Interviewer: What is the target, and where does the binder sit?

Designer: It is a DUF1289 domain-containing protein from Rhodobacterales. The binder, a nanobody, is modelled against a largely hydrophobic helix face and the nearby acidic C-terminal tail. All structures and verdicts on binding here are computed, not measured.

Interviewer: I have both sequences, each numbered straight along the chain rather than by an antibody scheme.

Target: MGKLPSPCIDVCKYKRAGHCIACSMTKPQKKAFKQIKVAEQRAGFVQLVMAQQAVMGKFPAWPEVYARKCRKKGVAPPDLPEG

Starting nanobody: QVQLVESGGGMVQPGGSLRLSCAASGFSVSKYPMSWVRRAPGKGPEWVSTILQSGNLTSYADSVKGRFTISRDNAKNTLYLQMNSLKPEDTALYYCARIGRSSGGGIEVHWGQGTQVTVSS

In silico complex, binder last:
């Protein structure tokens, strides 16, 4: 039905060596996501962004805000494999 | 048990190359997002690179893009970081990390002990 939305949650402060403190994307990554049309590739990119967040430091609000964006589009956020 | 053991660090002159290895046990490297993270003395962690479990989709920090390459060998269950054109600012303790979901629904990261890379003339 809908497509996965951008991992960007409109914080856009690139204070972690060029990565956003909230979504963890760099500006080139944010632009690159806009060009991805294939659903599997969009999901893989969001998983990559989630992995970046796990390594760089979490932004507490991101999971809830992104989940809300996904619900508005009628989709679920991608999951990570169980550890 | 999940274990990650990094190796391949050492001292190298600027412009040199090193290949780091991360030998994994207790899980398959092909099933998890895997990352390299570095920590310079007195600094917080800096993400270097990630490779996704479902193929060769990779991402790099801007500071290393074009110089570093993440890869894995599923037969050896080992993650690699090829580092070329090394600079003094690449001096750090390099860790590999396995990223997954905890049983409680949060994000769980397993770390190795790290391998030291020193770039100095």
């Amino acid at each position: 039905m809908g497509k996965l939305p951008s991992p960007c949650i409109d914080v856009c402060k690139y204070k972690r060596a060029g990565h956003c403190i909230a979504c963890s994307m760099t500006k080139p990554q944010k632009k690159a996501f806009k060009q991805i049309k294939v659903a599997e590739q969009r999901a893989g990119f969001v998983q990559l962004v989630m992995a970046q967040q796990a390594v760089m430091g979490k932004f507490p609000a991101w999971p809830e805000v992104y989940a809300r964006k996904c619900r508005k589009k009628g989709v679920a956020p991608p999951d990570l494999p169980e550890g | 048990q999940v274990q990650l053991v990094e190796s391949g660090g050492g001292m190298v002159q600027p412009g040199g190359s090193l290949r780091l290895s991360c030998a994994a046990s207790g899980f398959s490297v092909s099933k998890y997002p895997m990352s390299w993270v570095r920590r310079a003395p007195g600094k917080g962690p800096e993400w270097v690179s990630t490779i996704l479990q479902s193929g060769n989709l990779t991402s790099y920090a801007d500071s290393v893009k074009g110089r570093f390459t993440i890869s894995r060998d599923n037969a050896k269950n080992t993650l690699y970081l090829q580092m070329n054109s090394l600079k003094p600012e690449d001096t750090a303790l390099y860790y590999c990390a396995r990223i997954g979901r905890s049983s409680g629904g949060g994000i769980e990261v397993h770390w190795g002990q790290g391998t030291q890379v020193t770039v100095s003339s």

What does T50->F in the nanobody's CDR2 do?

Designer: It is predicted to destabilize the complex severely. Threonine rests against L48 of the target helix, while the phenylalanine design has no reliable placement. The ring probably needs more room than this spot offers.

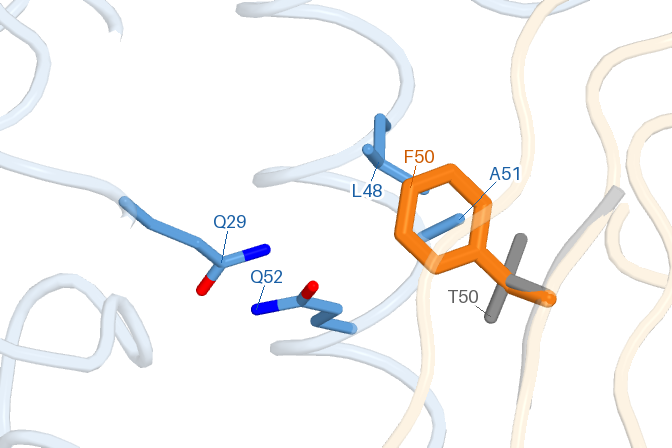
T50->F overlaid on the earlier pose near target Q29, L48, A51 and Q52, with the old side chain gray, the new one orange and the target blue. These views use one predicted model apiece and draw its polar contacts as dashes; the description keeps to bonds found in a majority of the models.

Interviewer: And P33->G in CDR1?

Designer: Predicted affinity is far lower than the start's. The proline lies against P81 in the target's tail, and with glycine the model cannot settle on an arrangement. Losing the ring may cost both contact surface and loop rigidity.

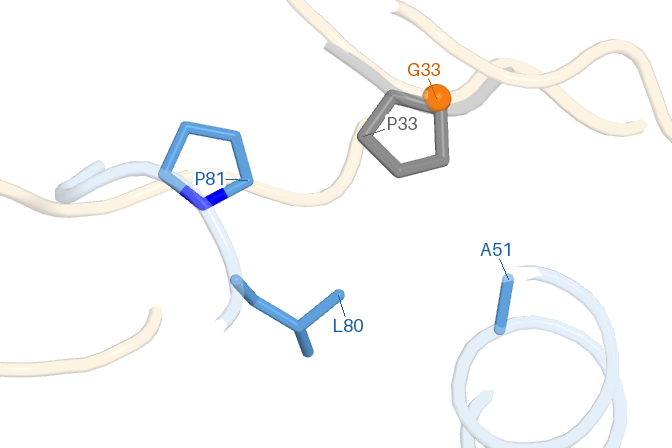
P33->G overlaid on the earlier pose, with target A51, L80 and P81.

Interviewer: How does L57->F in CDR2 fare?

Designer: It comes out far ahead in the prediction and becomes the current lead. Leucine only grazes target G44, whereas phenylalanine covers E40, Q41, G44 and L48. Glycine has no side chain, so it likely leaves a shallow hollow on the helix that suits a flat ring.

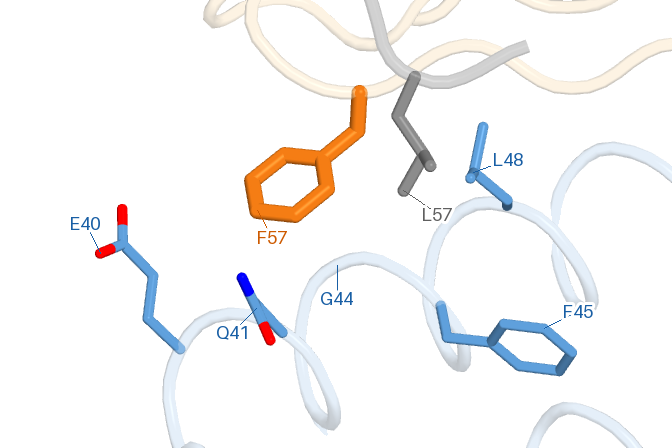
L57->F beside target E40, Q41, G44, F45 and L48.

Interviewer: Building on that design, what about R98->T in CDR3?

Designer: That design is much less likely to bind, by the model. Arginine merely brushes target G83, yet threonine leaves no dependable complex. So faint a contact does not explain the loss; the arginine may help shape CDR3.

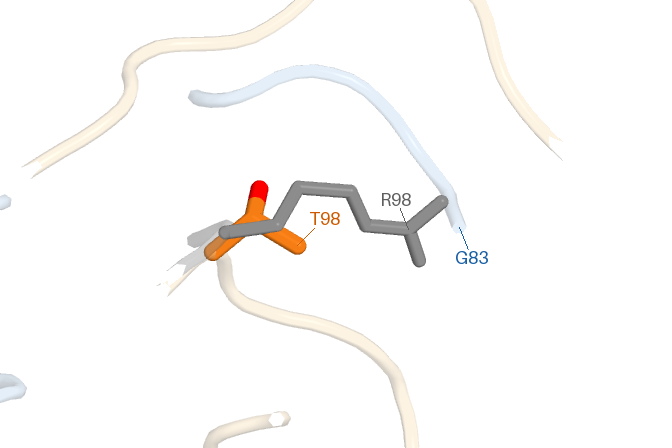
R98->T overlaid on the earlier pose, with target G83.

Interviewer: What happens with S35->Y in CDR1?

Designer: It falls far behind the current lead in the prediction. Serine has no consistent contact with the target, and the tyrosine design cannot be placed with confidence. A bulky ring here may crowd neighbours that form the binding surface.

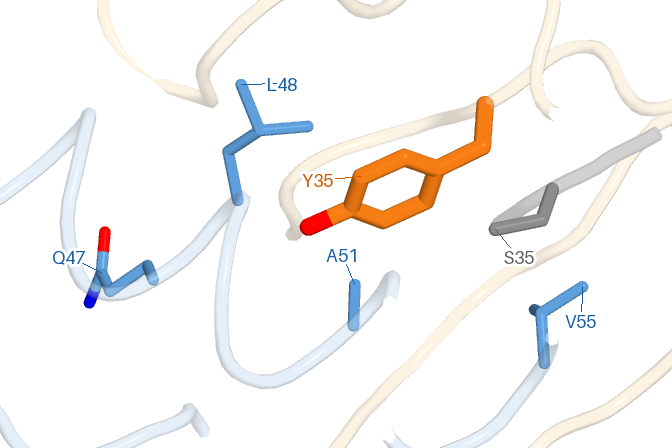
S35->Y near target Q47, L48, A51 and V55.

Interviewer: And F57->R in CDR2?

Designer: Predicted affinity drops sharply. Phenylalanine spans the target helix from E40 to L48, while arginine yields no convincing pose. Although target E40 offers an opposite charge, a flexible, charged chain seems a poor substitute for the ring.

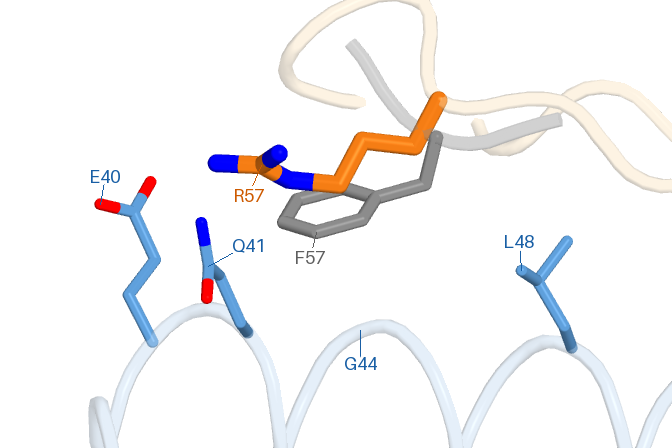
F57->R overlaid on the earlier pose, with target E40, Q41, G44 and L48.

Interviewer: What does V109->I in CDR3 do?

Designer: It is predicted to destabilize the complex. Both side chains meet target A54, but the binder's framework W111 loses its contact with target V55. The extra carbon may nudge that neighbour off the helix.

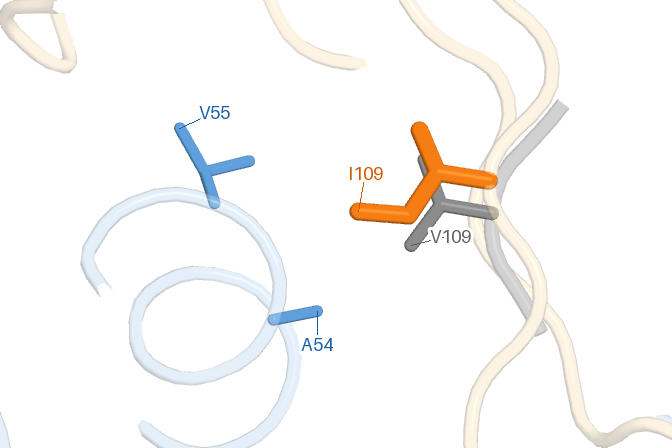
V109->I beside target A54 and V55.

Interviewer: How about R101->A, in the same loop?

Designer: Predicted affinity is lower. Alanine keeps the backbone hydrogen bonds to target P81 and G83 and still touches L80, but the salt bridge to D79 is gone. This suggests that the backbone holds the tail while the positive charge adds to the grip.

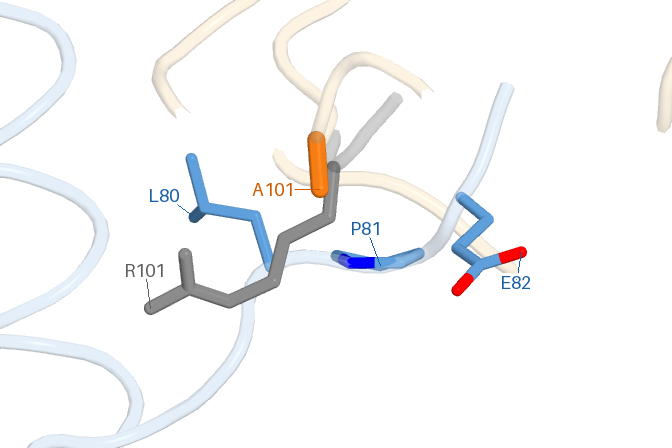
R101->A with target L80, P81 and E82, the old binder overlaid on the new pose.

Interviewer: And its neighbour, G100->S?

Designer: This edit is predicted to stabilize the complex, so it joins the current lead. Glycine skims target P81, and serine lightly touches E82 and G83 too. Elsewhere, binder Q53 gains a contact with target P81, while binder R101 loses one with L80. These small shifts give no clear explanation, though serine may steady the loop.

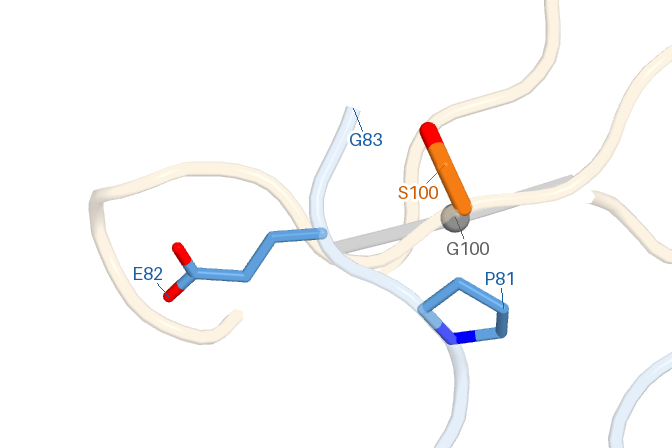
G100->S beside target P81, E82 and G83.

Interviewer: What comes of V109->Y in CDR3?

Designer: By the model, it is far less likely to bind. Tyrosine meets target A54 as valine does, but the interface rearranges. Binder Y32, Q53 and F57 lose target G83, P81 and E40 respectively, while binder F57, R101 and I107 gain F45, L80 and M50. Together with the isoleucine result, this suggests that there is little room for more than valine.

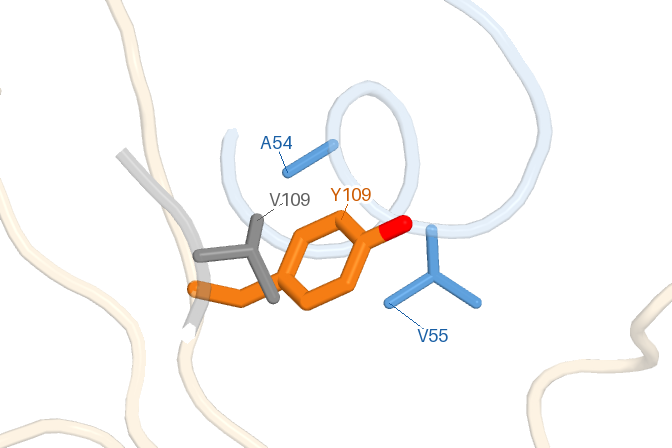
V109->Y beside target A54 and V55.

Interviewer: How does I107->K, also in CDR3, compare?

Designer: Predicted affinity is higher, making this the current lead. Isoleucine touches target L80, and its backbone hydrogen-bonds to K58. Lysine gives up that bond but keeps L80, adds M50 and A54, and hydrogen-bonds to the target's Q53. Its long carbon stem plausibly supplies hydrophobic packing while its tip finds a polar partner. Binder R101 also regains target L80, and binder V109 reaches V55.

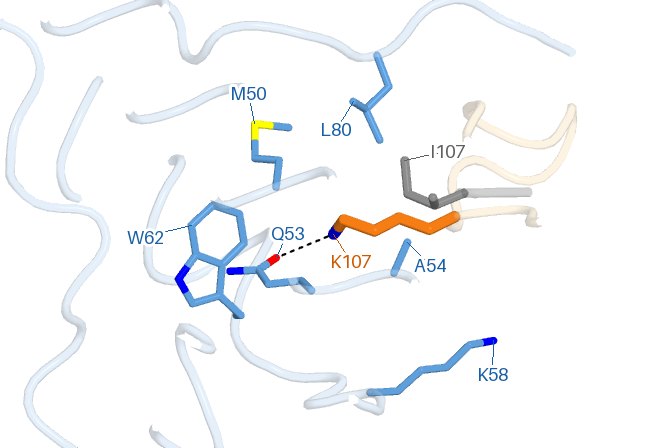
I107->K among target M50, Q53, A54, K58, W62 and L80.

Interviewer: What about F57->A in CDR2?

Designer: It is predicted to destabilize the complex greatly. The ring's contacts around target G44 give way to no trustworthy placement at all. A methyl group is presumably too small to cover that patch.

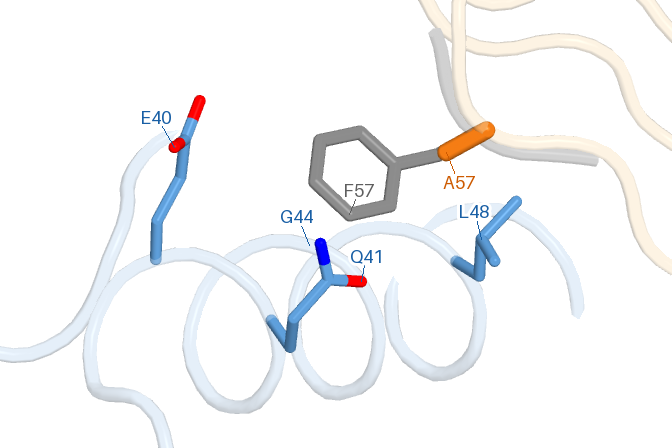
F57->A overlaid on the earlier pose, with target E40, Q41, G44 and L48.

Interviewer: And P33->D + I99->V, in CDR1 and CDR3?

Designer: The pair comes out far behind in the prediction. In the current lead, proline meets target P81 and isoleucine sits on A51, A54 and V55; with both edits, the pose is uncertain. Aspartate could be repelled by the acidic tail, and valine could leave a gap at the helix, but their effects cannot be separated.

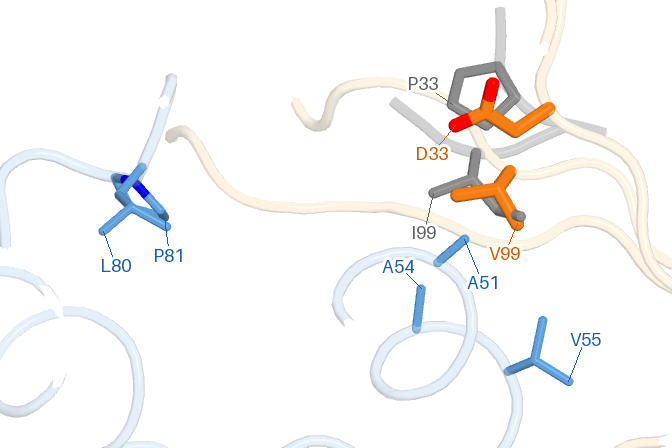
P33->D + I99->V with target A51, A54, V55, L80 and P81.

Interviewer: What about T58->I + K107->L, in CDR2 and CDR3?

Designer: This design is more likely to bind, by the model, and both edits enter the current lead. Binder position 58 only grazes target L48 before and after. Leucine keeps lysine's contacts with target M50, A54 and L80, trading the bond to target Q53 for one from its own backbone to K58. Target L80 also gains binder P33 and loses binder R101. Leucine seems suited to this greasy patch, but neither edit can take the credit alone.

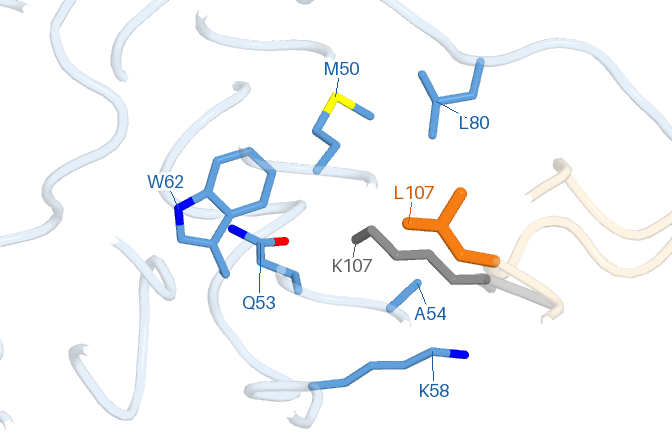
K107->L among target M50, Q53, A54, K58, W62 and L80.

Interviewer: How does F57->R behave in this background?

Designer: Predicted affinity is much lower. The nanobody adopts a different pose: where phenylalanine lies on the helix, arginine meets target D79, L80 and P81 and hydrogen-bonds to the L80 backbone. The acidic tail may attract it, but that apparently does not compensate for the lost helix packing.

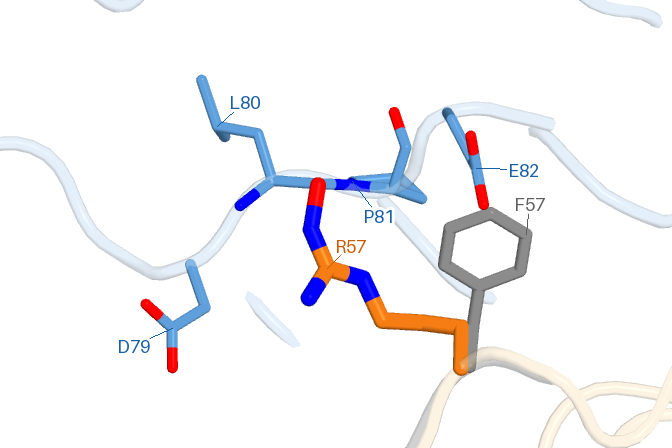
F57->R with target D79, L80, P81 and E82, the old binder overlaid on the new pose.

Interviewer: And F57->P?

Designer: It comes out behind in the prediction. Proline retains the contacts with target G44 and L48 but loses E40 and Q41. Its compact, nonpolar ring appears to do part of phenylalanine's job.

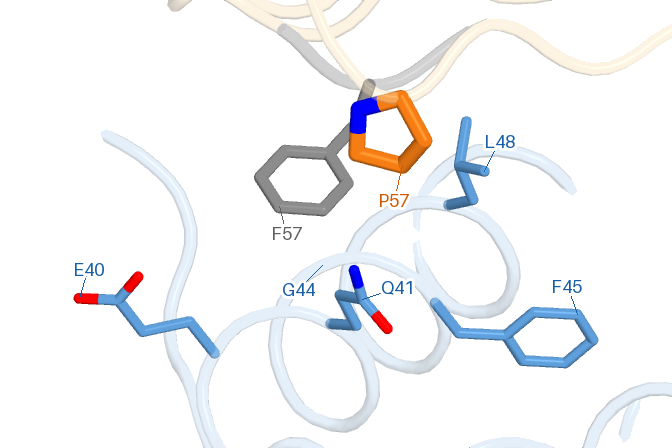
F57->P beside target E40, Q41, G44, F45 and L48.

Interviewer: Which design is best overall?

Designer: The one carrying L57->F + T58->I + G100->S + I107->L, whose predicted affinity is far higher than the start's and whose interface is modelled with confidence.

Its sequence: QVQLVESGGGMVQPGGSLRLSCAASGFSVSKYPMSWVRRAPGKGPEWVSTILQSGNFISYADSVKGRFTISRDNAKNTLYLQMNSLKPEDTALYYCARISRSSGGGLEVHWGQGTQVTVSS

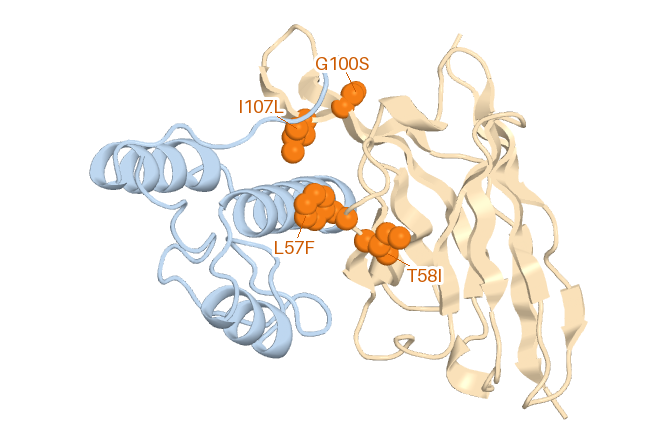
The whole final complex, with the target pale blue, the binder pale orange and side chains that differ from the start as orange spheres.

Interviewer: So what does this target want from a binder?

Designer: Along the helix, the predictions favor closely fitted hydrophobic side chains: an aromatic ring at binder position 57 over target G44, valine at 109 against A54 and V55, and leucine or a lysine stem at 107 across M50, A54 and L80. Binder L52 and I99 and framework V37, W47 and W111 extend that surface.

At the tail, they favor binder P33 against target P81, serine at 100, and arginine at 101 to pair with target D79, alongside hydrogen bonds from binder Y32 and R101 to the target's backbone. They disfavor bulky rings at binder positions 35, 50 and 109, small or positively charged replacements for F57, glycine at 33, and threonine in place of R98, even though that arginine hardly meets the target.